# Reading a Nanobody Interface on Ribosomal Protein bL21

An isoleucine stood out in the binding site on the target, large ribosomal subunit protein bL21. It offered the nanobody both a hydrophobic side chain to cover and a stretch of strand backbone for hydrogen bonding. All structures and outcomes described here were computed, and none was tested by experiment.

Target sequence: MYAVFQSGGKQHRVSEGQTIRLEKLDIATGETIEFDQVLMIANGEEINIGAPLVDGGKIKAEIIAHGRGEKIKIVKFRRRKHYRKQQGHRQWFTDVKITGISA

Starting nanobody: ELQLVESGGGLVQAGGSLTVSCAASGRTFNTLLMGWSRQAPGKERELVAGIFYYGITFYADSVKGRFTISRDNAKNTLYLQMNSLKPEDTAMYYCAAWARNGNSNVVTEREAYWGQGTQVTVSG

Folding the sequences together gives this model.
Amino acid sequence: MYAVFQSGGKQHRVSEGQTIRLEKLDIATGETIEFDQVLMIANGEEINIGAPLVDGGKIKAEIIAHGRGEKIKIVKFRRRKHYRKQQGHRQWFTDVKITGISA
Amino acid sequence: ELQLVESGGGLVQAGGSLTVSCAASGRTFNTLLMGWSRQAPGKERELVAGIFYYGITFYADSVKGRFTISRDNAKNTLYLQMNSLKPEDTAMYYCAAWARNGNSNVVTEREAYWGQGTQVTVSG
Repeated sequence: MYAVFQSGGKQHRVSEGQTIRLEKLDIATGETIEFDQVLMIANGEEINIGAPLVDGGKIKAEIIAHGRGEKIKIVKFRRRKHYRKQQGHRQWFTDVKITGISA
Repeated sequence: ELQLVESGGGLVQAGGSLTVSCAASGRTFNTLLMGWSRQAPGKERELVAGIFYYGITFYADSVKGRFTISRDNAKNTLYLQMNSLKPEDTAMYYCAAWARNGNSNVVTEREAYWGQGTQVTVSG
């Protein structure tokens, strides 16, 4: 069984037991969350395809860890002067373990 | 009837790139999802990339970042661009389409429209 869901503007294909990395969620480690933006659920031979969301589709996950990722360079220009500014920017992330897929 | 014909398979060196194509003909109005599945000898067929009728795409983890699915609606053609190919990508690649049957969006994989496949072989 696997599902496709959307979180943070990104699509994730997941199976139960899989750990995935998402943009930061403000939820404590060890807590659970449900995602309801489910686009598709495949269960054996049956495929439930949303239009665009699967009616009643839910993905349960446990918050495993939070962290800060590698720096992401941001380039800025100032038109009047020939300066280029590059900034390091770290994005926070949340790792979750998929604990259930249902519709 | 929807008919799917794949092309573009072949032999490629590891690290190389290849594009496979799928020409669709016939009625396409009820198609909910199109995609690419692959099957290596002795393994189950795996849906590695899909595109929903509303344009959103998804990928299996094994190919994410390396493969890109796209669709040209004017030509009724589905593409899979495969980059950074690995020997484990060796498989028969099948184009698939899942169409609505009746009032339900629940379909079976066996009721999908399938092409005959195109072989991709990655030598290392």

Numbering runs sequentially along each chain and follows no antibody scheme. That isoleucine, target Ile49, lay against binder Leu32 and Leu33 of CDR1 and Phe52 of CDR2. Other CDR2 side chains reached target Val4, Gln11, Met40, Ala51 and Pro52, while the CDR3 backbone paired with target Glu45, Ile47 and Ile49.

Each variant was made from, and compared with, the incumbent, meaning the best design so far. The starting nanobody held that role first.

## 1. Leu33→Ile

With Leu33→Ile in the binder, the complex was predicted to form less readily. Leu33 had rested against target Met40 and Ile49, and the variant could not be placed reliably. Isoleucine is just as hydrophobic but branches nearer the backbone, so shape probably mattered here.

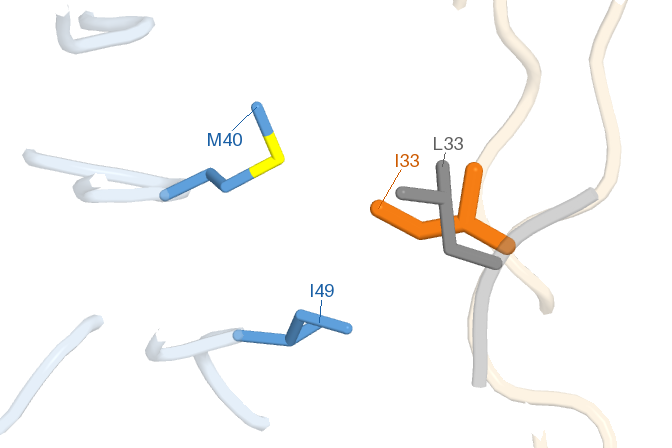
Binder Leu33→Ile, with the old side chain in gray, the new one in orange, and target Met40 and Ile49 in blue. Dashes in these pictures mark polar contacts in a single prediction; the discussion ignores those that don't recur across predictions.

## 2. Leu33→Arg and Arg110→Lys

With Leu33→Arg and Arg110→Lys in place, the modelled binder greatly underperformed the incumbent. No dependable arrangement emerged. One mutation put a charge where leucine had met target Met40 and Ile49, and the other altered CDR3's salt-bridge partner for target Glu45. Burying a charge is generally costly, but the effects were not separated.

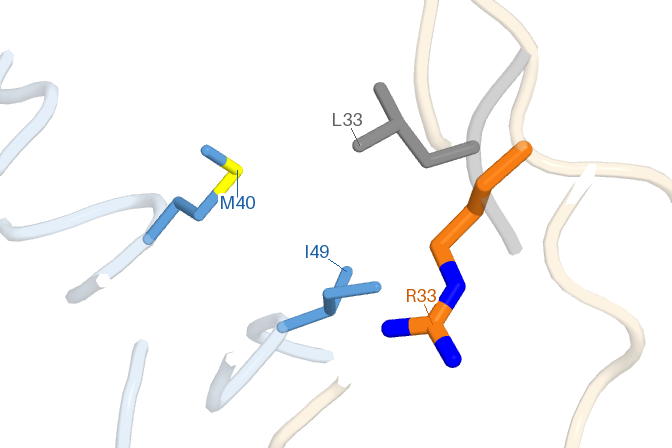
Leu33→Arg, overlaid on the earlier design's pose, beside target Met40 and Ile49.

## 3. Ile56→Glu

With Ile56→Glu, the target was predicted to be engaged about as well as by the incumbent. The glutamate kept this CDR2 position's contact with target Gln11 and added a hydrogen bond to it. Elsewhere, binder Leu47 and Trp98 gained contacts, while framework Lys64 lost its bond to the Gln11 backbone. These changes may have cancelled, and the mutation was not kept.

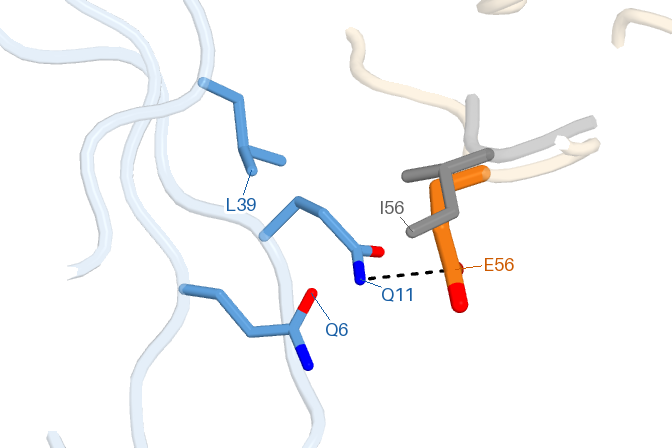
Ile56→Glu near target Gln6, Gln11 and Leu39.

## 4. Tyr54→Ile

The prediction was that Tyr54→Ile weakened binding. The CDR2 tyrosine had lain against target Pro52 and hydrogen-bonded to its backbone, whereas isoleucine only grazed it. Aromatic rings often pair well with proline, and new contacts from binder Ile56 and Trp98 apparently did not repay the loss.

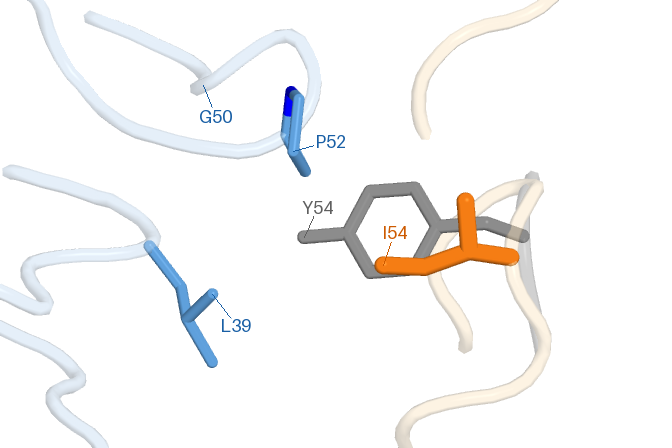
Tyr54→Ile beside target Leu39, Gly50 and Pro52.

## 5. Phe58→Asn

Carrying Phe58→Asn, the computed complex appeared far less stable than the incumbent's. Phe58, in CDR2, had covered target Val4 and Met40, and the variant had no trustworthy placement. A small polar amide was probably a poor substitute for a broad ring on this hydrophobic patch.

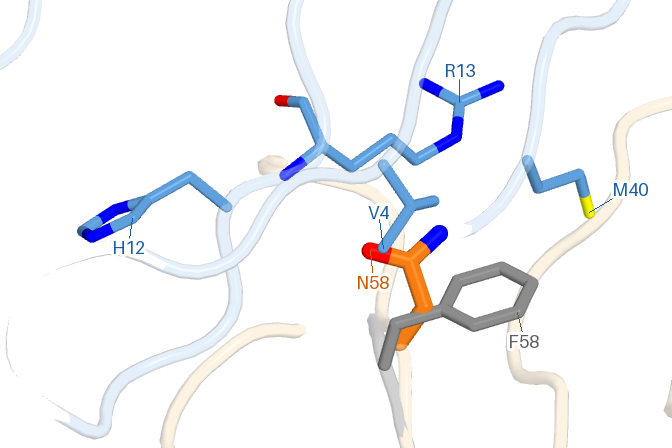
Phe58→Asn, overlaid on the earlier design's pose, with target Val4, His12, Arg13 and Met40.

## 6. Leu33→Lys and Val106→Glu

After Leu33→Lys and Val106→Glu, the complex was expected to form far less readily. Its geometry was uncertain, so only the old contacts offered clues. Lysine replaced a hydrophobic partner of target Met40 and Ile49, while glutamate replaced a CDR3 valine lying against target Glu46 and Asn48. Charge burial, repulsion from Glu46, or both could have contributed.

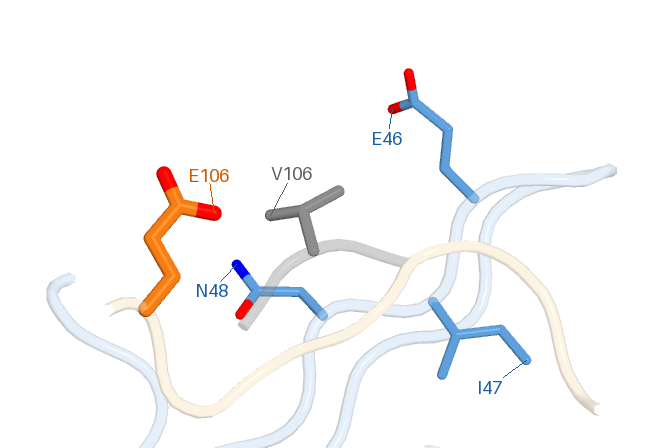
Val106→Glu, overlaid on the earlier design's pose, along target Glu46, Ile47 and Asn48.

## 7. Leu33→Asn and Phe58→Ile

With Leu33→Asn and Phe58→Ile, the binder was predicted to fall far short of the incumbent. Both original side chains had touched target Met40, and the variant found no convincing fit. Making one polar and the other smaller plausibly left that methionine poorly covered, though neither could be blamed individually.

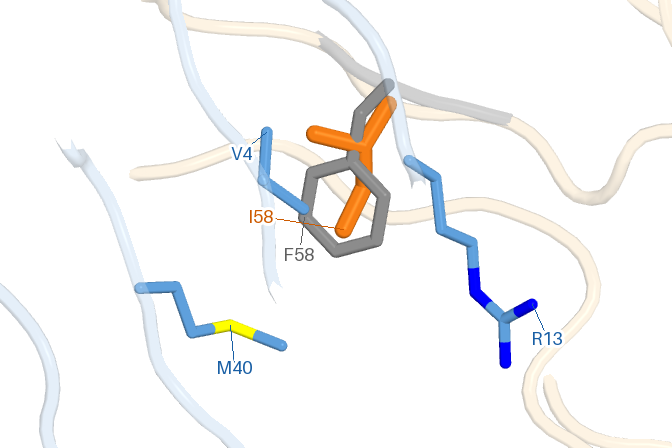
Phe58→Ile, overlaid on the earlier design's pose, near target Val4, Arg13 and Met40.

## 8. Thr57→Ser

With Thr57→Ser, modelled engagement of the target was about as good as the incumbent's. Both side chains merely brushed target Gln11, suggesting that threonine's extra methyl group did little at this CDR2 position. The incumbent stayed.

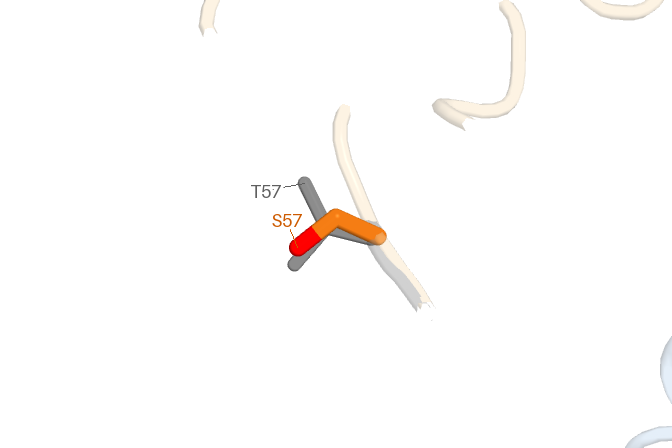
Thr57→Ser, with no target residue close enough to be drawn.

## 9. Phe58→Tyr

Phe58→Tyr was predicted to weaken binding greatly. Adding just a hydroxyl to the ring that had covered target Val4 and Met40 left the binder without a reliable placement. Taken with the asparagine result, this suggested a snug, nonpolar site with little tolerance for a polar group.

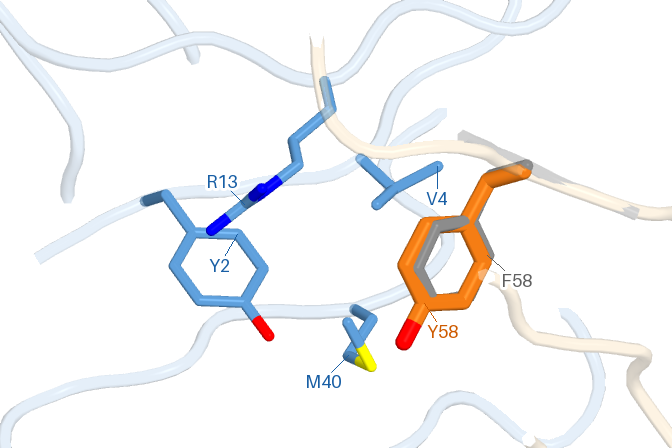
Phe58→Tyr among target Tyr2, Val4, Arg13 and Met40.

## 10. Phe52→Leu and Tyr53→Phe

Carrying Phe52→Leu and Tyr53→Phe, the modelled complex appeared about as stable as the incumbent's. Leu52 only skimmed target Leu39, Met40 and Ile49, which the ring had covered. However, Phe53 kept the contact with target Ala51 and also reached Ile49, while binder Val107 settled against target Ile47. Packing seemed to have been redistributed, and neither mutation was retained.

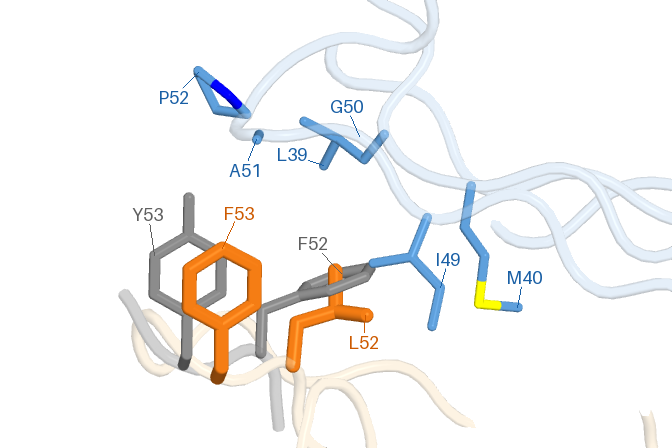
Phe52→Leu and Tyr53→Phe near target Leu39, Met40, Ile49 and Ala51.

## 11. Val106→Tyr

After Val106→Tyr, the complex was predicted to form about as readily as before. Valine had leaned on target Glu46 and Asn48, whereas tyrosine made only glancing contact with Ile47. The valine's side-chain contacts therefore seemed dispensable, but the incumbent was unchanged.

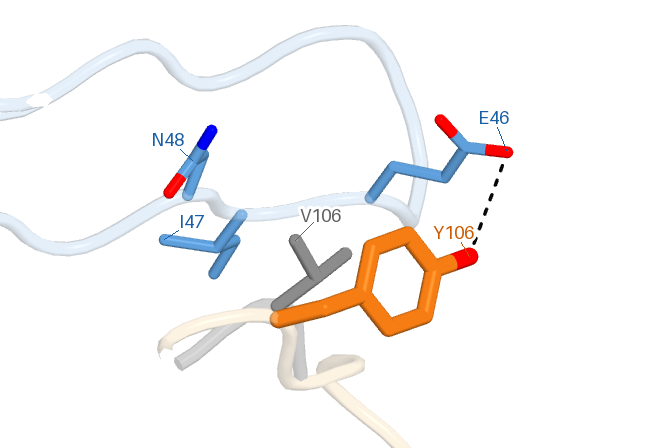
Val106→Tyr along target Glu46, Ile47 and Asn48.

## 12. Thr108→Lys

With Thr108→Lys in place, the binder was predicted to outperform the incumbent. The CDR3 threonine had just reached target Glu45, and lysine lightly touched both Glu45 and Glu46. Binder Val107 also gained contact with target Ile47. A positive charge near these acidic residues may have helped even without a salt bridge. This variant became the incumbent.

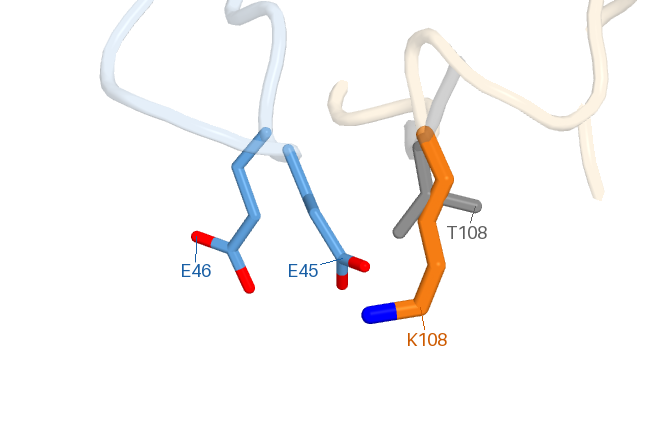
Thr108→Lys beside target Glu45 and Glu46.

## 13. Tyr54→Ile

With Tyr54→Ile made in the Lys108 background, predicted engagement of the target was far worse than the incumbent's. The mutation again removed the ring and hydroxyl that had met target Pro52, and this time no credible docking resulted. The contacts did not explain why the penalty was larger.

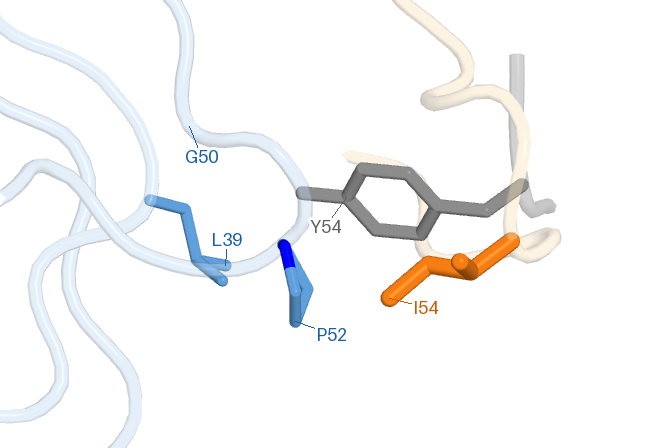
Tyr54→Ile near target Leu39, Gly50 and Pro52.

## 14. Tyr59→Phe and Asn105→Gln

Together, Tyr59→Phe and Asn105→Gln were expected to weaken binding. Position 59 in CDR2 remained in marginal contact with target Arg13. In CDR3, Gln105 preserved the backbone pairing with target Ile49 but traded asparagine's side-chain hydrogen bond for packing. Binder Lys64 and Val107 lost contacts while Tyr53 and Trp98 gained others, leaving no single clear cause.

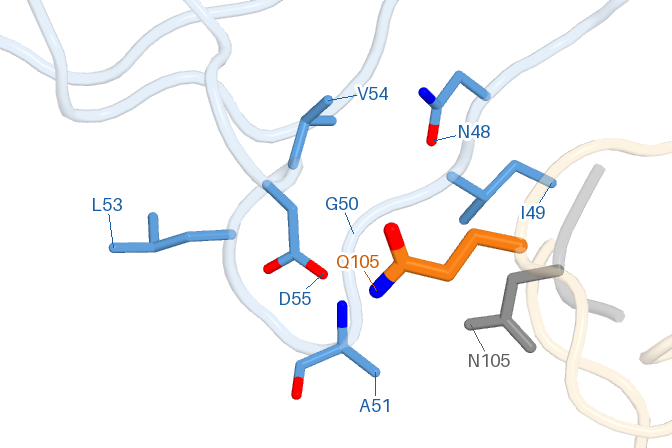
Asn105→Gln near target Asn48, Ile49, Gly50 and Ala51.

## 15. Trp98→Phe and Glu109→Met

Carrying Trp98→Phe and Glu109→Met, the computed complex appeared far more stable than the incumbent's. Phe98 reached target Ile47 and Ile49, where tryptophan had met only Ile47. Met109 kept the backbone bond to target Glu45 and the contact with Ile47, and now also lay against Glu45.

Better hydrophobic coverage and the removal of a negative charge near Glu45 were both plausible reasons, although neither CDR3 mutation was tried alone. The gain came despite losing binder Arg110's salt bridge to Glu45 and Val107's packing against Ile47. Both mutations were carried forward.

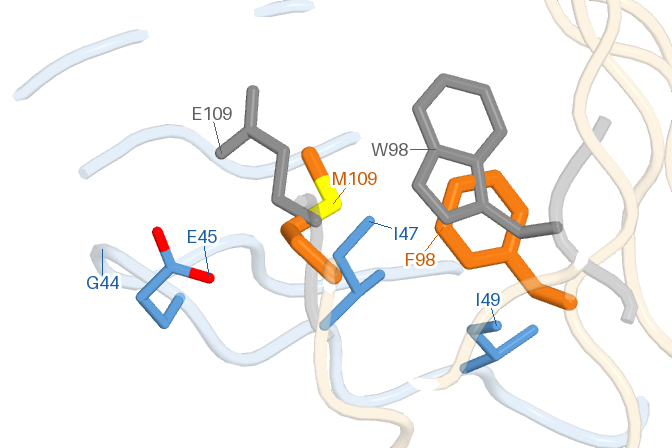
Trp98→Phe and Glu109→Met with target Gly44, Glu45, Ile47 and Ile49.

## 16. Asn105→Gln

With Asn105→Gln alone, the complex was predicted to form about as readily as the new incumbent's. The side-chain hydrogen bond to target Ile49 disappeared while the backbone pairing survived, and binder Ile56 gained contact with target Leu39. The side-chain bond thus seemed optional in this background. The incumbent kept Asn105.

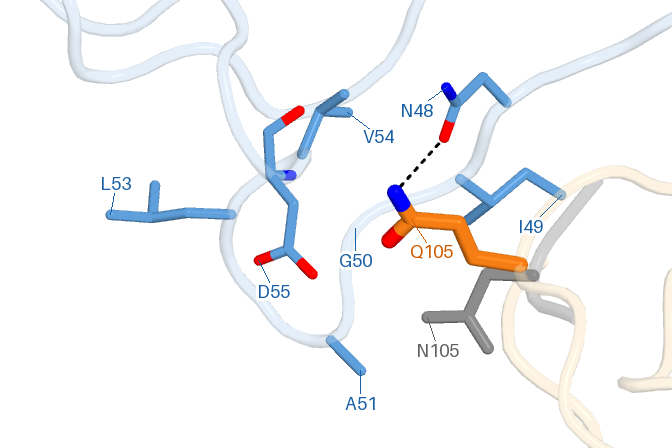
Asn105→Gln beside target Asn48, Ile49, Gly50 and Ala51.

## 17. Tyr54→Leu

With Tyr54→Leu in place, the modelled binder underperformed the incumbent. Leucine made no persistent contact with the target, giving up both the packing and the hydrogen bond at Pro52. As with isoleucine, hydrophobicity alone apparently could not replace tyrosine's reach and chemistry.

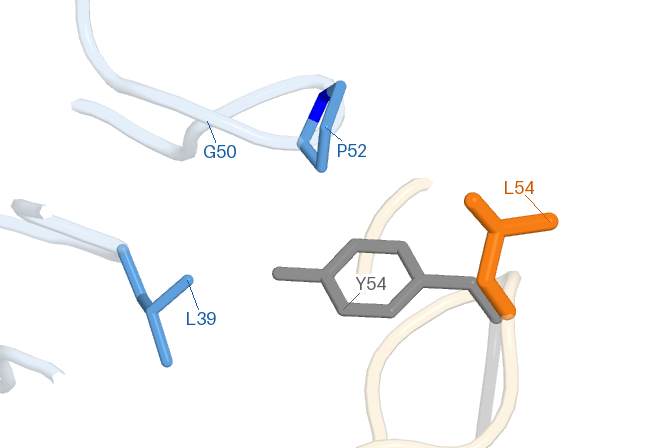
Tyr54→Leu near target Leu39, Gly50 and Pro52.

## 18. Ile56→Ala

With Ile56→Ala, the target was predicted to be engaged better than by the incumbent. Alanine sat against target Gln11 just as isoleucine had, so the contacts did not explain the gain. A small side chain may simply have fitted more easily beside this polar residue. The mutation was kept.

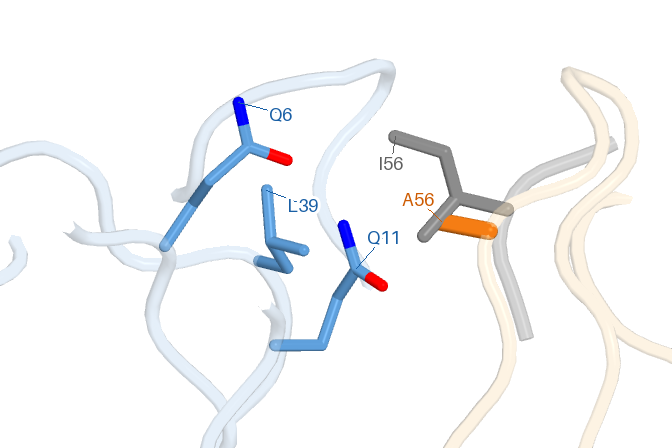
Ile56→Ala beside target Gln6, Gln11 and Leu39.

## 19. Ala56→Leu and Thr57→Ile

Ala56→Leu with Thr57→Ile was predicted to weaken binding. Leu56 still met target Gln11, position 57 still only grazed it, and binder Ala60 gained contact with target Arg13. Restoring bulk at position 56 may have undone alanine's advantage, but an effect of Ile57 could not be excluded. Neither mutation was kept.

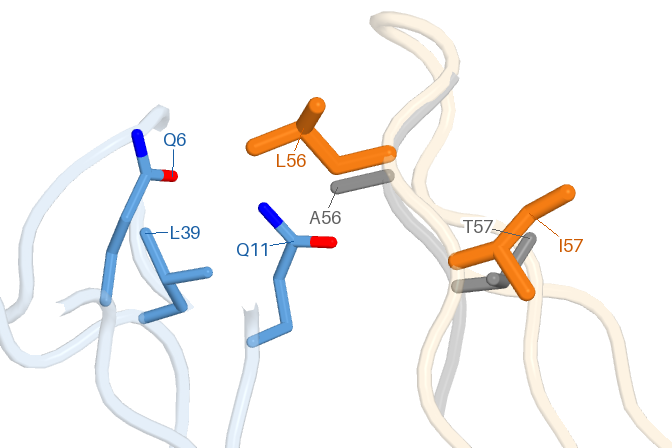
Ala56→Leu and Thr57→Ile near target Gln6, Gln11 and Leu39.

## What the target wants from a binder

The best design was variant 18, which carried Ile56→Ala, Trp98→Phe, Thr108→Lys and Glu109→Met. It ranked far above the starting nanobody, and its interface was predicted with confidence.

Final sequence: ELQLVESGGGLVQAGGSLTVSCAASGRTFNTLLMGWSRQAPGKERELVAGIFYYGATFYADSVKGRFTISRDNAKNTLYLQMNSLKPEDTAMYYCAAFARNGNSNVVKMREAYWGQGTQVTVSG

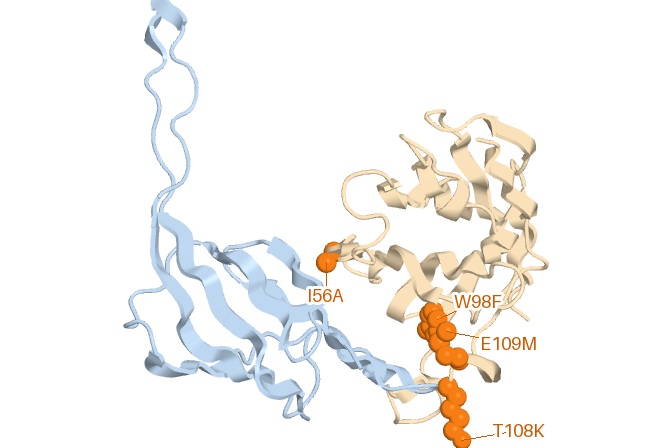
The whole final complex, with the target in pale blue, the binder in pale orange, and side chains that differ from the start as orange spheres.

The predictions favored a closely fitted hydrophobic cover for target Val4, Leu39, Met40, Ile47 and Ile49, supplied by binder Leu32, Leu33, Phe52, Phe58 and Phe98. Leucine at 33 and phenylalanine at 58 were preferred even over close chemical relatives. Beside that cover, tyrosine at 54 was the favored partner for target Pro52.

Along the target's strand, binder positions 105, 107 and 109 made backbone hydrogen bonds, and the side chains at 105 and 106 had some latitude. The predictions also favored lysine at 108 near target Glu45 and Glu46, phenylalanine at 98 together with methionine at 109, and a small alanine at 56.

They disfavored a polar group at binder position 58 and isoleucine or leucine at 54. Charged or polar residues at 33 also looked best avoided, although these were only tried alongside other mutations.